Q: A helical glutamate draws arginines and a tyrosine from the starting binder. What protein does it belong to?

A: The target, 5-carboxymethyl-2-hydroxymuconate isomerase from Gammaproteobacteria. The binder is a nanobody. The complexes are models, and every binding outcome is a prediction drawn from them.

Q: These are the sequences, each numbered sequentially rather than by an antibody scheme.

Target: MPHCIIEYSEGLEASTAPADLINAVFQGALSSGLFTEPDIKTRALCYKHYQTGSKQQEFVHVTLKILSGRTIEQRSDLSEAVLKGLQVIELSDVSLTVEVCNMEKYSYAKAVQ

Starting nanobody: QVQLVESGGGLVQAGGSLRLSCAASRSDIEFLRMGWYRQAPGKQRELVADIYYGGLTIYADSVKGRFTIARDNAKNTAYLQMNSLKPEDTAVYYCNARLRFRGRDELWGQGTQVTVSS

The two are predicted to dock like this:
Amino acid sequence: MPHCIIEYSEGLEASTAPADLINAVFQGALSSGLFTEPDIKTRALCYKHYQTGSKQQEFVHVTLKILSGRTIEQRSDLSEAVLKGLQVIELSDVSLTVEVCNMEKYSYAKAVQ
Amino acid sequence: QVQLVESGGGLVQAGGSLRLSCAASRSDIEFLRMGWYRQAPGKQRELVADIYYGGLTIYADSVKGRFTIARDNAKNTAYLQMNSLKPEDTAVYYCNARLRFRGRDELWGQGTQVTVSS
């Protein structure tokens, strides 16, 4: 059920395959110990048009949407593990950020077909 | 108080192997991350390897392919298998662990000497 949404700047594609970002975030989320493997849903969106300050620094921002009910400490462990997963790729001159957002449990629906 | 209990260091000839272990002194504590740093005389302490609760591993470039880190979450224990040791691996190896669900709380072991003779 964690939805791991990766937003990245197009300039990263010169040195990094998007599939590597997806795998890194998936492994980070798994390594937090909070989720079972089949429940982790990871995807990436490329931004062609962006500005990062006065110089064009590349970026990766990960939003982790998880069901409500976890403590701030659990969410902090999750963001650390996912950030470390990204750092394993050894990207250079890039801004890496991770945030954890609650999804309201009682308005979330899921089916597997 | 929780402490990290380290073992497995010593003297070995180049090409040899050693296995380090690091265990929590209490069974009611979990770690998000466990690993080793090393420090040779006159040098800065450097990361050797880390392992996260769910299995993500990180290795320094200088040890990739030679060292393997593993952990047993039920025992709160990490192991560092060091193969194909070189004289430049000579250092004090310090276990480090980040407590699970405790913010930035972390612990350091007392260190264990690894000496690799040529």
């Amino acid at each position: 059920m964690p939805h791991c949404i990766i937003e990245y700047s197009e300039g990263l594609e010169a040195s990094t395959a998007p599939a590597d970002l997806i795998n890194a975030v998936f492994q980070g989320a798994l390594s937090s110990g909070l989720f079972t493997e089949p429940d982790i849903k990871t995807r990436a969106l490329c931004y062609k048009h962006y500005q990062t300050g006065s110089k064009q620094q590349e970026f990766v921002h990960v939003t982790l949407k998880i069901l409500s009910g976890r403590t701030i400490e659990q969410r902090s462990d999750l963001s650390e593990a996912v950030l470390k997963g990204l750092q394993v790729i050894e990207l250079s001159d890039v801004s890496l950020t991770v945030e954890v957002c609650n999804m309201e449990k009682y308005s979330y629906a899921k089916a597997v077909q | 108080q929780v402490q990290l209990v380290e073992s497995g260091g010593g003297l070995v000839q180049a090409g040899g192997s050693l296995r380090l272990s690091c265990a929590a002194s209490r069974s009611d504590i979990e770690f998000l991350r466990m690993g080793w740093y090393r420090q040779a005389p006159g040098k800065q302490r450097e990361l050797v390897a880390d392992i996260y609760y769910g299995g993500l591993t990180i290795y320094a470039d200088s040890v990739k392919g030679r060292f393997t880190i593993a952990r047993d979450n039920a025992k709160n224990t990490a192991y560092l298998q060091m193969n194909s040791l070189k004289p430049e691996d000579t250092a004090v190896y310090y276990c480090n662990a980040r407590l699970r669900f405790r913010g930035r709380d972390e612990l350091w072991g007392q260190g264990t000497q690894v000496t690799v003779s040529s």

How do they meet?

A: That glutamate, E80, forms salt bridges with binder R33 and R98 and a hydrogen bond with binder Y52. The binder's CDR2 loop lies against target S31, G33, A81 and K84, while CDR3 reaches target G33, L34, Q74 and D77. Each design is compared with the incumbent, the best so far.

Q: What happens with Y52W in CDR2 and R104K in CDR3?

A: The design ranks about level, so the start remains the incumbent. Tryptophan still rests on target E80, A81 and K84 but lacks the tyrosine's hydrogen bond to E80. Binder K104 gains a salt bridge to E80, where arginine had no steady contact. Gain and loss may cancel.

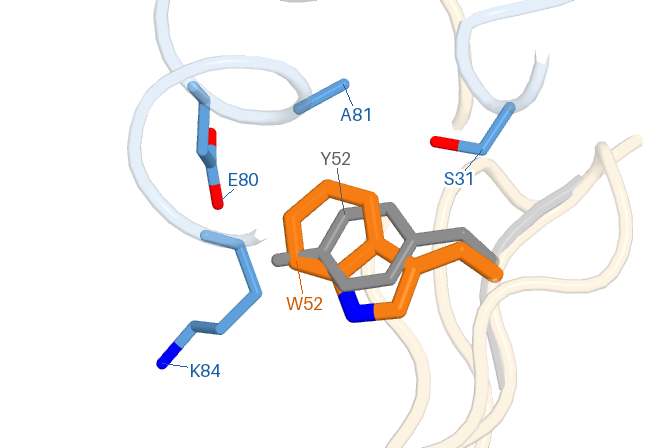
Y52W beside target S31, E80, A81 and K84, with the old side chain gray, the new one orange and target residues blue. These views use one predicted model apiece and draw its polar contacts as dashes; the text counts only contacts that most of the models share.

Q: And Y53N in CDR2 with R100L in CDR3?

A: The pair is strongly disfavored by the calculation. In the incumbent, binder Y53 leans on target G33 and binder R100 hydrogen-bonds to its backbone. The variant has no reliable pose, so neither substitution can be singled out.

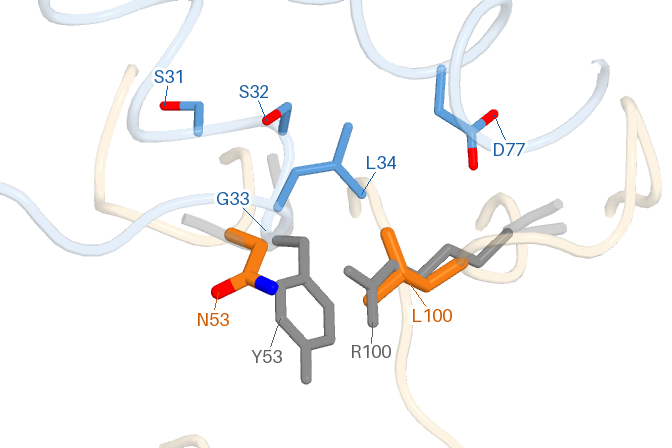
R100L and Y53N near target S31 to L34 and D77.

Q: How about L56A in CDR2 with R100I?

A: This ranks far lower, and the model cannot place it confidently. Binder L56 rests against target K84, and alanine would cover less of that long side chain. Isoleucine also cannot make R100's hydrogen bond, so the cause is uncertain.

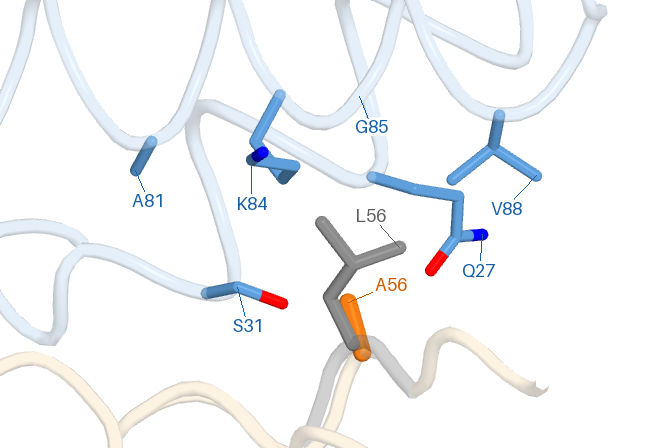
L56A near target S31, K84, G85 and V88.

Q: What about Y52W with L56D?

A: It is computed to be highly unfavorable, with no dependable pose. Y52W was tolerated alongside R104K, so suspicion falls on the aspartate. Despite the positive charge of target K84, binder position 56 may need nonpolar bulk against the lysine's carbon chain.

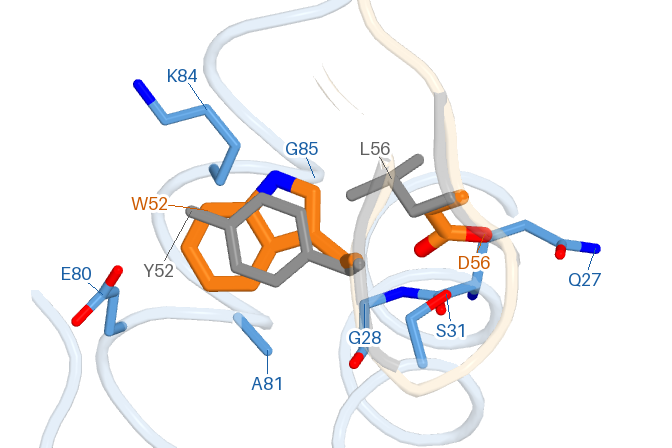
Y52W and L56D near target S31, E80, A81 and K84.

Q: Suppose I58S in CDR2 joins F101Y in CDR3?

A: The calculation favors this design, and it becomes the incumbent. Serine replaces isoleucine's packing on target K84 with a hydrogen bond, and binder D50 gains a salt bridge to the same lysine. Polar partners plausibly suit its charged tip. Tyrosine keeps the ring's contact with target L34 and Q74 and the backbone hydrogen bond to D77. The credit cannot be divided.

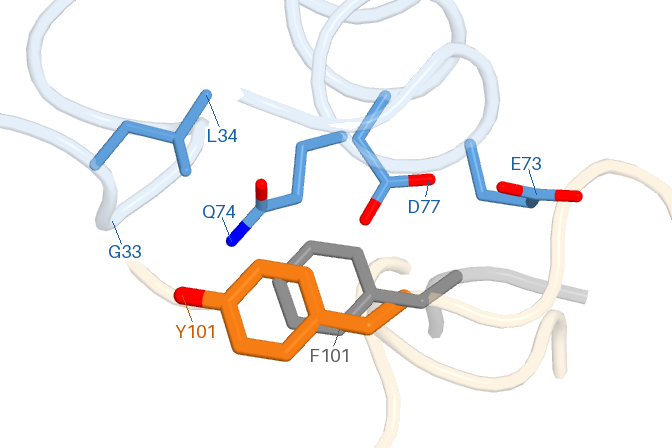
F101Y among target G33, L34, Q74 and D77.

Q: On that background, what do I29V in CDR1 and R104K do?

A: They rank higher, and both are carried forward. Neither residue at binder position 29 steadily touches the target. K104 adds a hydrogen bond to target S76 and a salt bridge to E80, making it the likelier contributor, although it brought no net gain with Y52W.

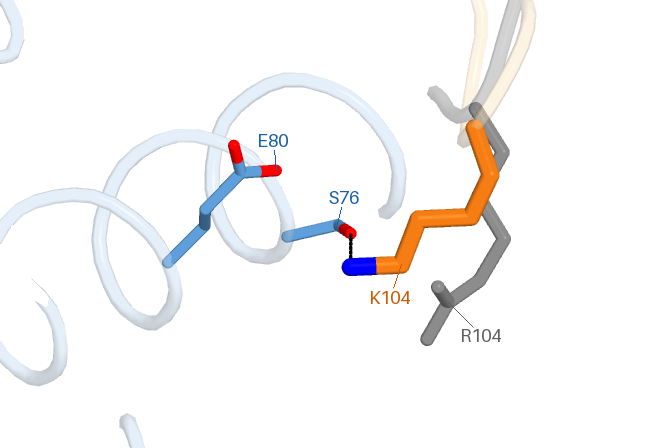
R104K beside target S76 and E80.

Q: What comes of Y52W with R100L?

A: The ranking is essentially unchanged, and the incumbent stays. Tryptophan again packs without hydrogen-bonding to target E80. Leucine gives up R100's hydrogen bonds to the backbone of target S32 and G33, but binder Y101 takes them over. That tolerance suggests Y53N was the problem earlier, though the background differed.

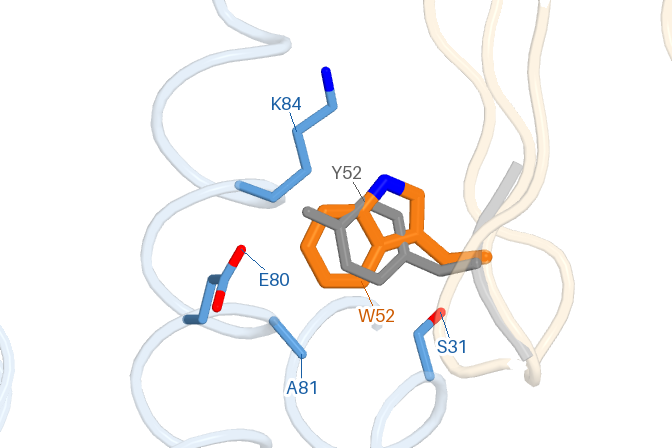
Y52W beside target S31, E80, A81 and K84.

Q: And G54A in CDR2 with Y101F?

A: This ranks lower, and both are dropped. Alanine keeps the backbone hydrogen bond to target S31 and adds packing there. Phenylalanine keeps the tyrosine's contacts with target L34, Q74 and D77. The contacts do not explain the decline.

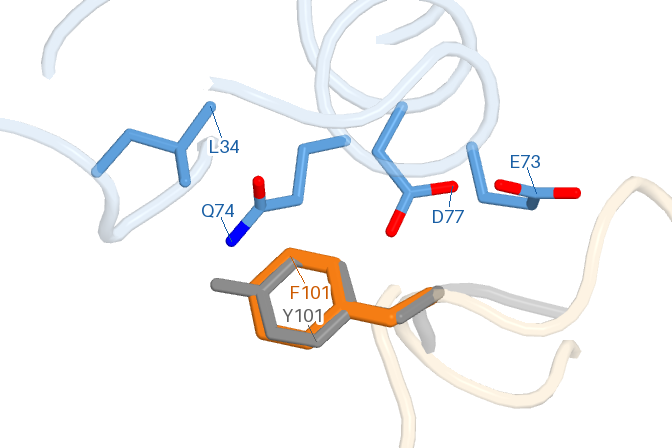
Y101F among target L34, E73, Q74 and D77.

Q: How does R33F in CDR1 fare with R100L?

A: The combination is computed to be favorable and is the new incumbent. Binder R33 now only grazes target E80, as does its replacement. L100 makes little contact, and binder Y101 again bonds to the backbone of target S32 and G33. Binder L32 and Y52 lose contact with E80. Since R100L was neutral with Y52W, R33F may supply the gain, but no new contact at that position accounts for it.

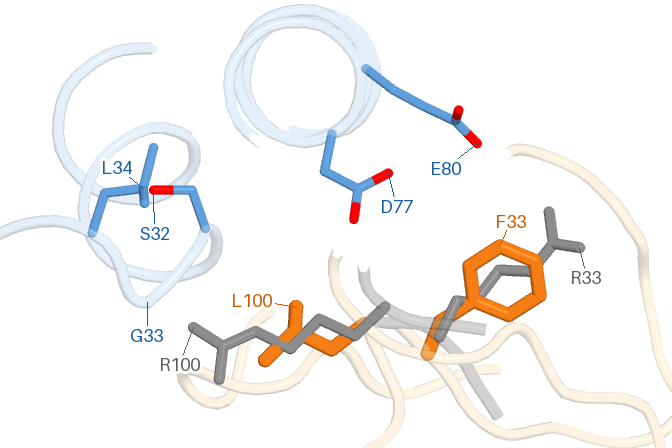
R100L and R33F near target S32, G33, D77 and E80.

Q: What if F33L is paired with K104R?

A: The design ranks much lower and has no trustworthy pose. Binder F33 only brushes target E80, and K104 now only brushes S76 and E80. Such light contacts do not explain the drop; an effect on loop shape is possible.

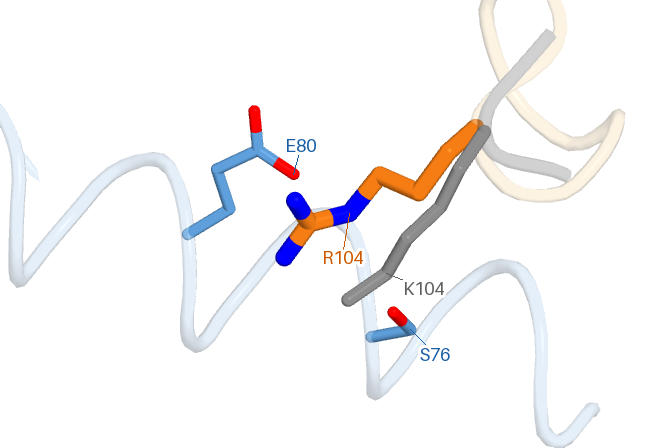
K104R near target S76 and E80.

Q: And Y101L with K104H?

A: The calculation heavily disfavors them, leaving the pose unresolved. Leucine lacks both the ring that lies on target L34, Q74 and D77 and the hydroxyl available to the S32 and G33 backbone. That looks costlier than replacing the lightly engaged K104, though neither is tested alone.

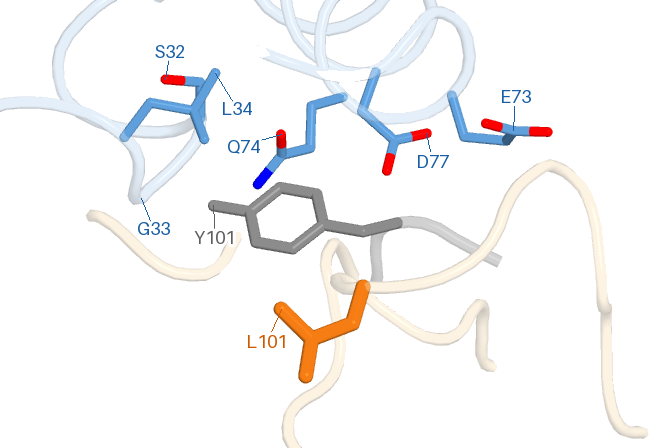
Y101L among target S32, G33, L34, Q74 and D77.

Q: What about Y53L with R98A in CDR3?

A: They are computed to be very unfavorable, with no convincing placement. Alanine cannot keep R98's salt bridge to target E80, and leucine removes the flat ring lying on target G33. Either loss could be responsible.

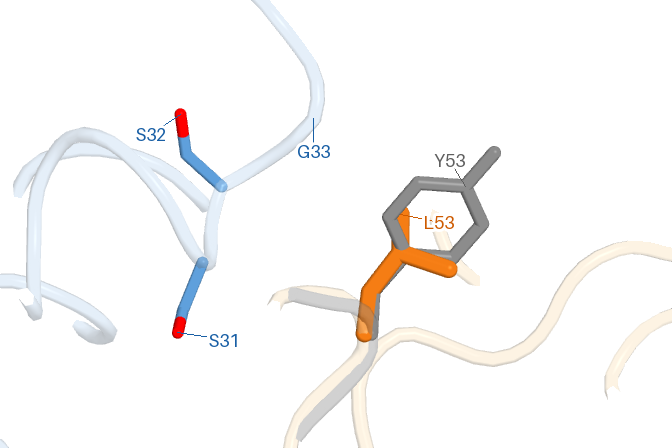
Y53L near target S31, S32 and G33.

Q: How do S58Q and K104L do?

A: Far below the incumbent is where they rank, without a credible pose. Glutamine may be too long to reproduce serine's hydrogen bond to target K84, while leucine removes a positive charge near target E80. Both explanations are inferences.

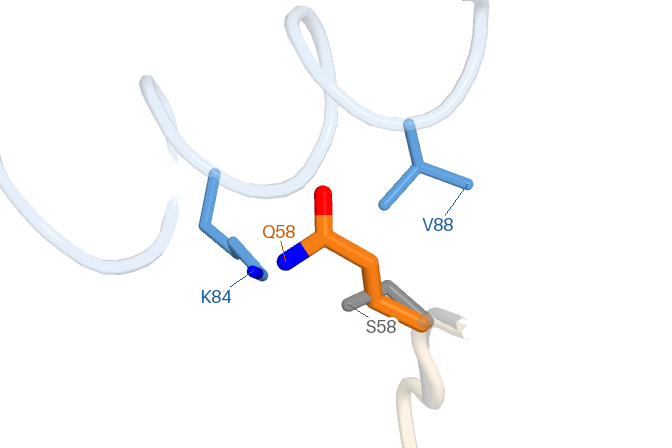
S58Q near target K84 and V88.

Q: And G54S with R98L?

A: This pair is sharply disfavored by the calculation, and its pose is uncertain. The salt bridge to target E80 is again impossible. Serine also adds a side chain where binder G54 meets target S31 backbone to backbone, possibly disturbing the loop.

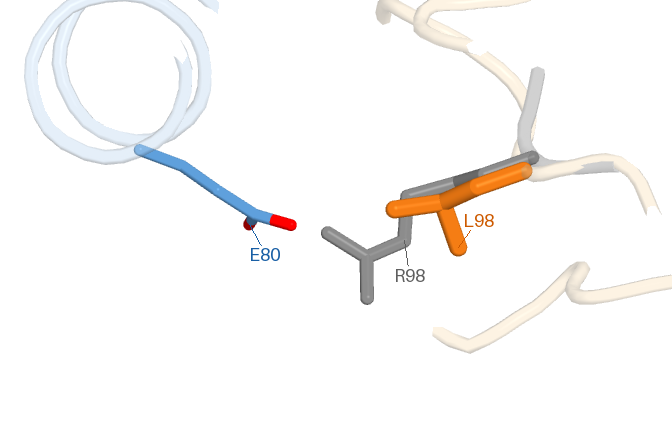
R98L near target E80.

Q: What follows from R98F with Y101G?

A: A far lower rank, with no settled pose. Phenylalanine offers target E80 no countercharge, and glycine strips away the side chain that spans target S32 to L34, Q74 and D77. Both probably hurt.

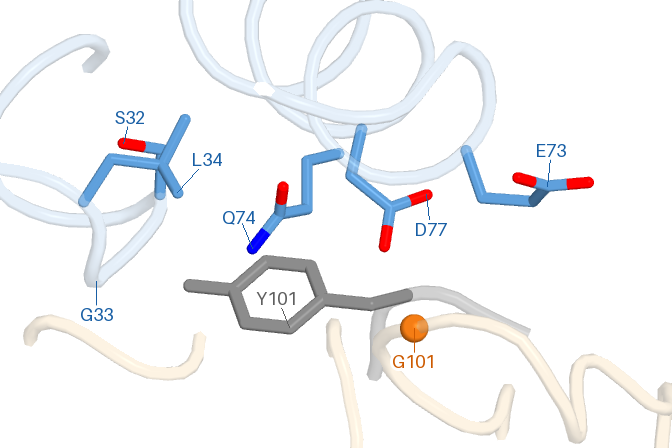
Y101G near target S32, G33, L34, Q74 and D77.

Q: How about F33W with G55S in CDR2?

A: The calculation finds little difference, so neither is kept. Tryptophan hydrogen-bonds to target E80, which phenylalanine only skimmed, and binder Y52 regains its own bond there. Serine, like glycine, makes scant contact, but binder L56 loses its backbone hydrogen bond to target S31. These shifts may offset each other.

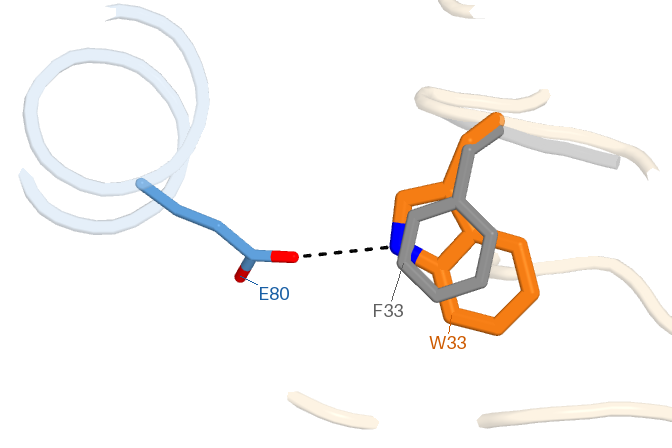
F33W beside target E80.

Q: And Y52F with Y53Q?

A: They rank much lower, and no pose is well supported. Phenylalanine should be able to preserve Y52's packing on target A81 and K84. Losing the ring over target G33 therefore seems the likelier cause.

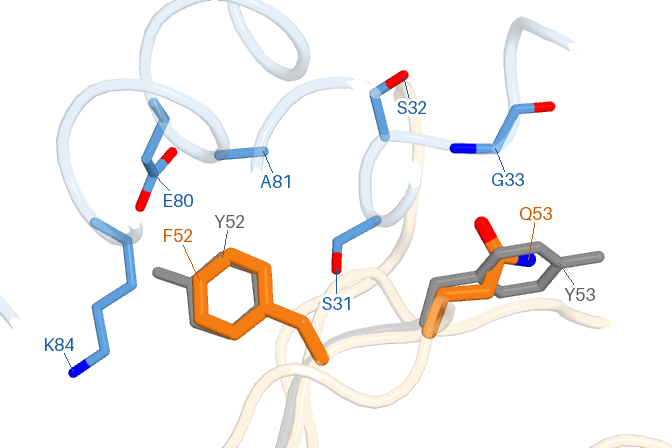
Y52F and Y53Q near target G33, E80, A81 and K84.

Q: What do D50L and Y52N do in CDR2?

A: They are computed to be strongly unfavorable, with no reliable placement. Leucine cannot form D50's salt bridge to target K84, and asparagine lacks the ring that covers A81 and K84. Both remove partners of that lysine, so their effects cannot be separated.

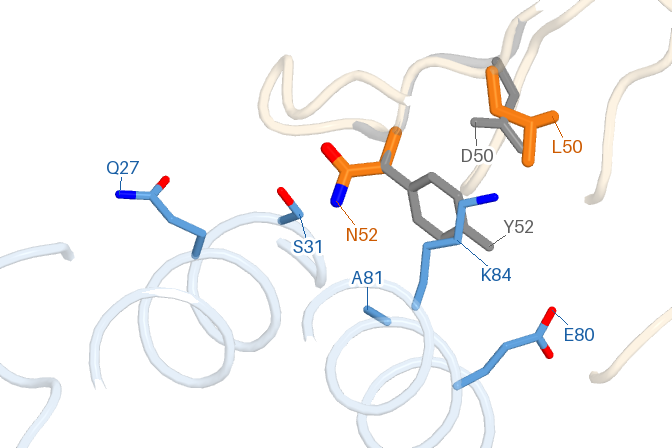
Y52N and D50L near target E80, A81 and K84.

Q: Which design is best overall?

A: The one carrying I29V, R33F, I58S, R100L, F101Y and R104K. It ranks far higher than the start, and its predicted interface is moderately confident.

Its sequence: QVQLVESGGGLVQAGGSLRLSCAASRSDVEFLFMGWYRQAPGKQRELVADIYYGGLTSYADSVKGRFTIARDNAKNTAYLQMNSLKPEDTAVYYCNARLLYRGKDELWGQGTQVTVSS

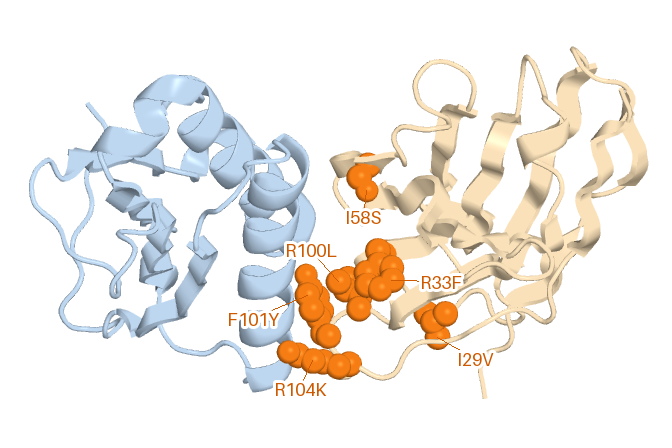
The final complex, with the target pale blue, the binder pale orange and side chains that differ from the start as orange spheres.

Q: What does this target want from a binder?

A: The predictions favor pairing the charges on its helix. Binder R98 meets target E80, while binder D50 and the small, polar S58 meet the tip of target K84. An aromatic residue at binder position 52 and leucine at 56 cover that lysine's flank and neighboring A81 and G85.

Around target S31 to L34, they favor rings and backbone hydrogen bonds: binder Y53 on G33, G54 against S31, and Y101 linking S32, G33 and L34 to Q74 and D77. The best design also has phenylalanine at binder position 33 and lysine at 104, although their contacts are light, and it needs no arginine at 100.

The predictions argue against removing the charge at binder position 98 or 50, losing the ring at 52, 53 or 101, putting alanine or aspartate at 56, or enlarging G54. Every substitution came paired with another, so these preferences are inferred rather than isolated.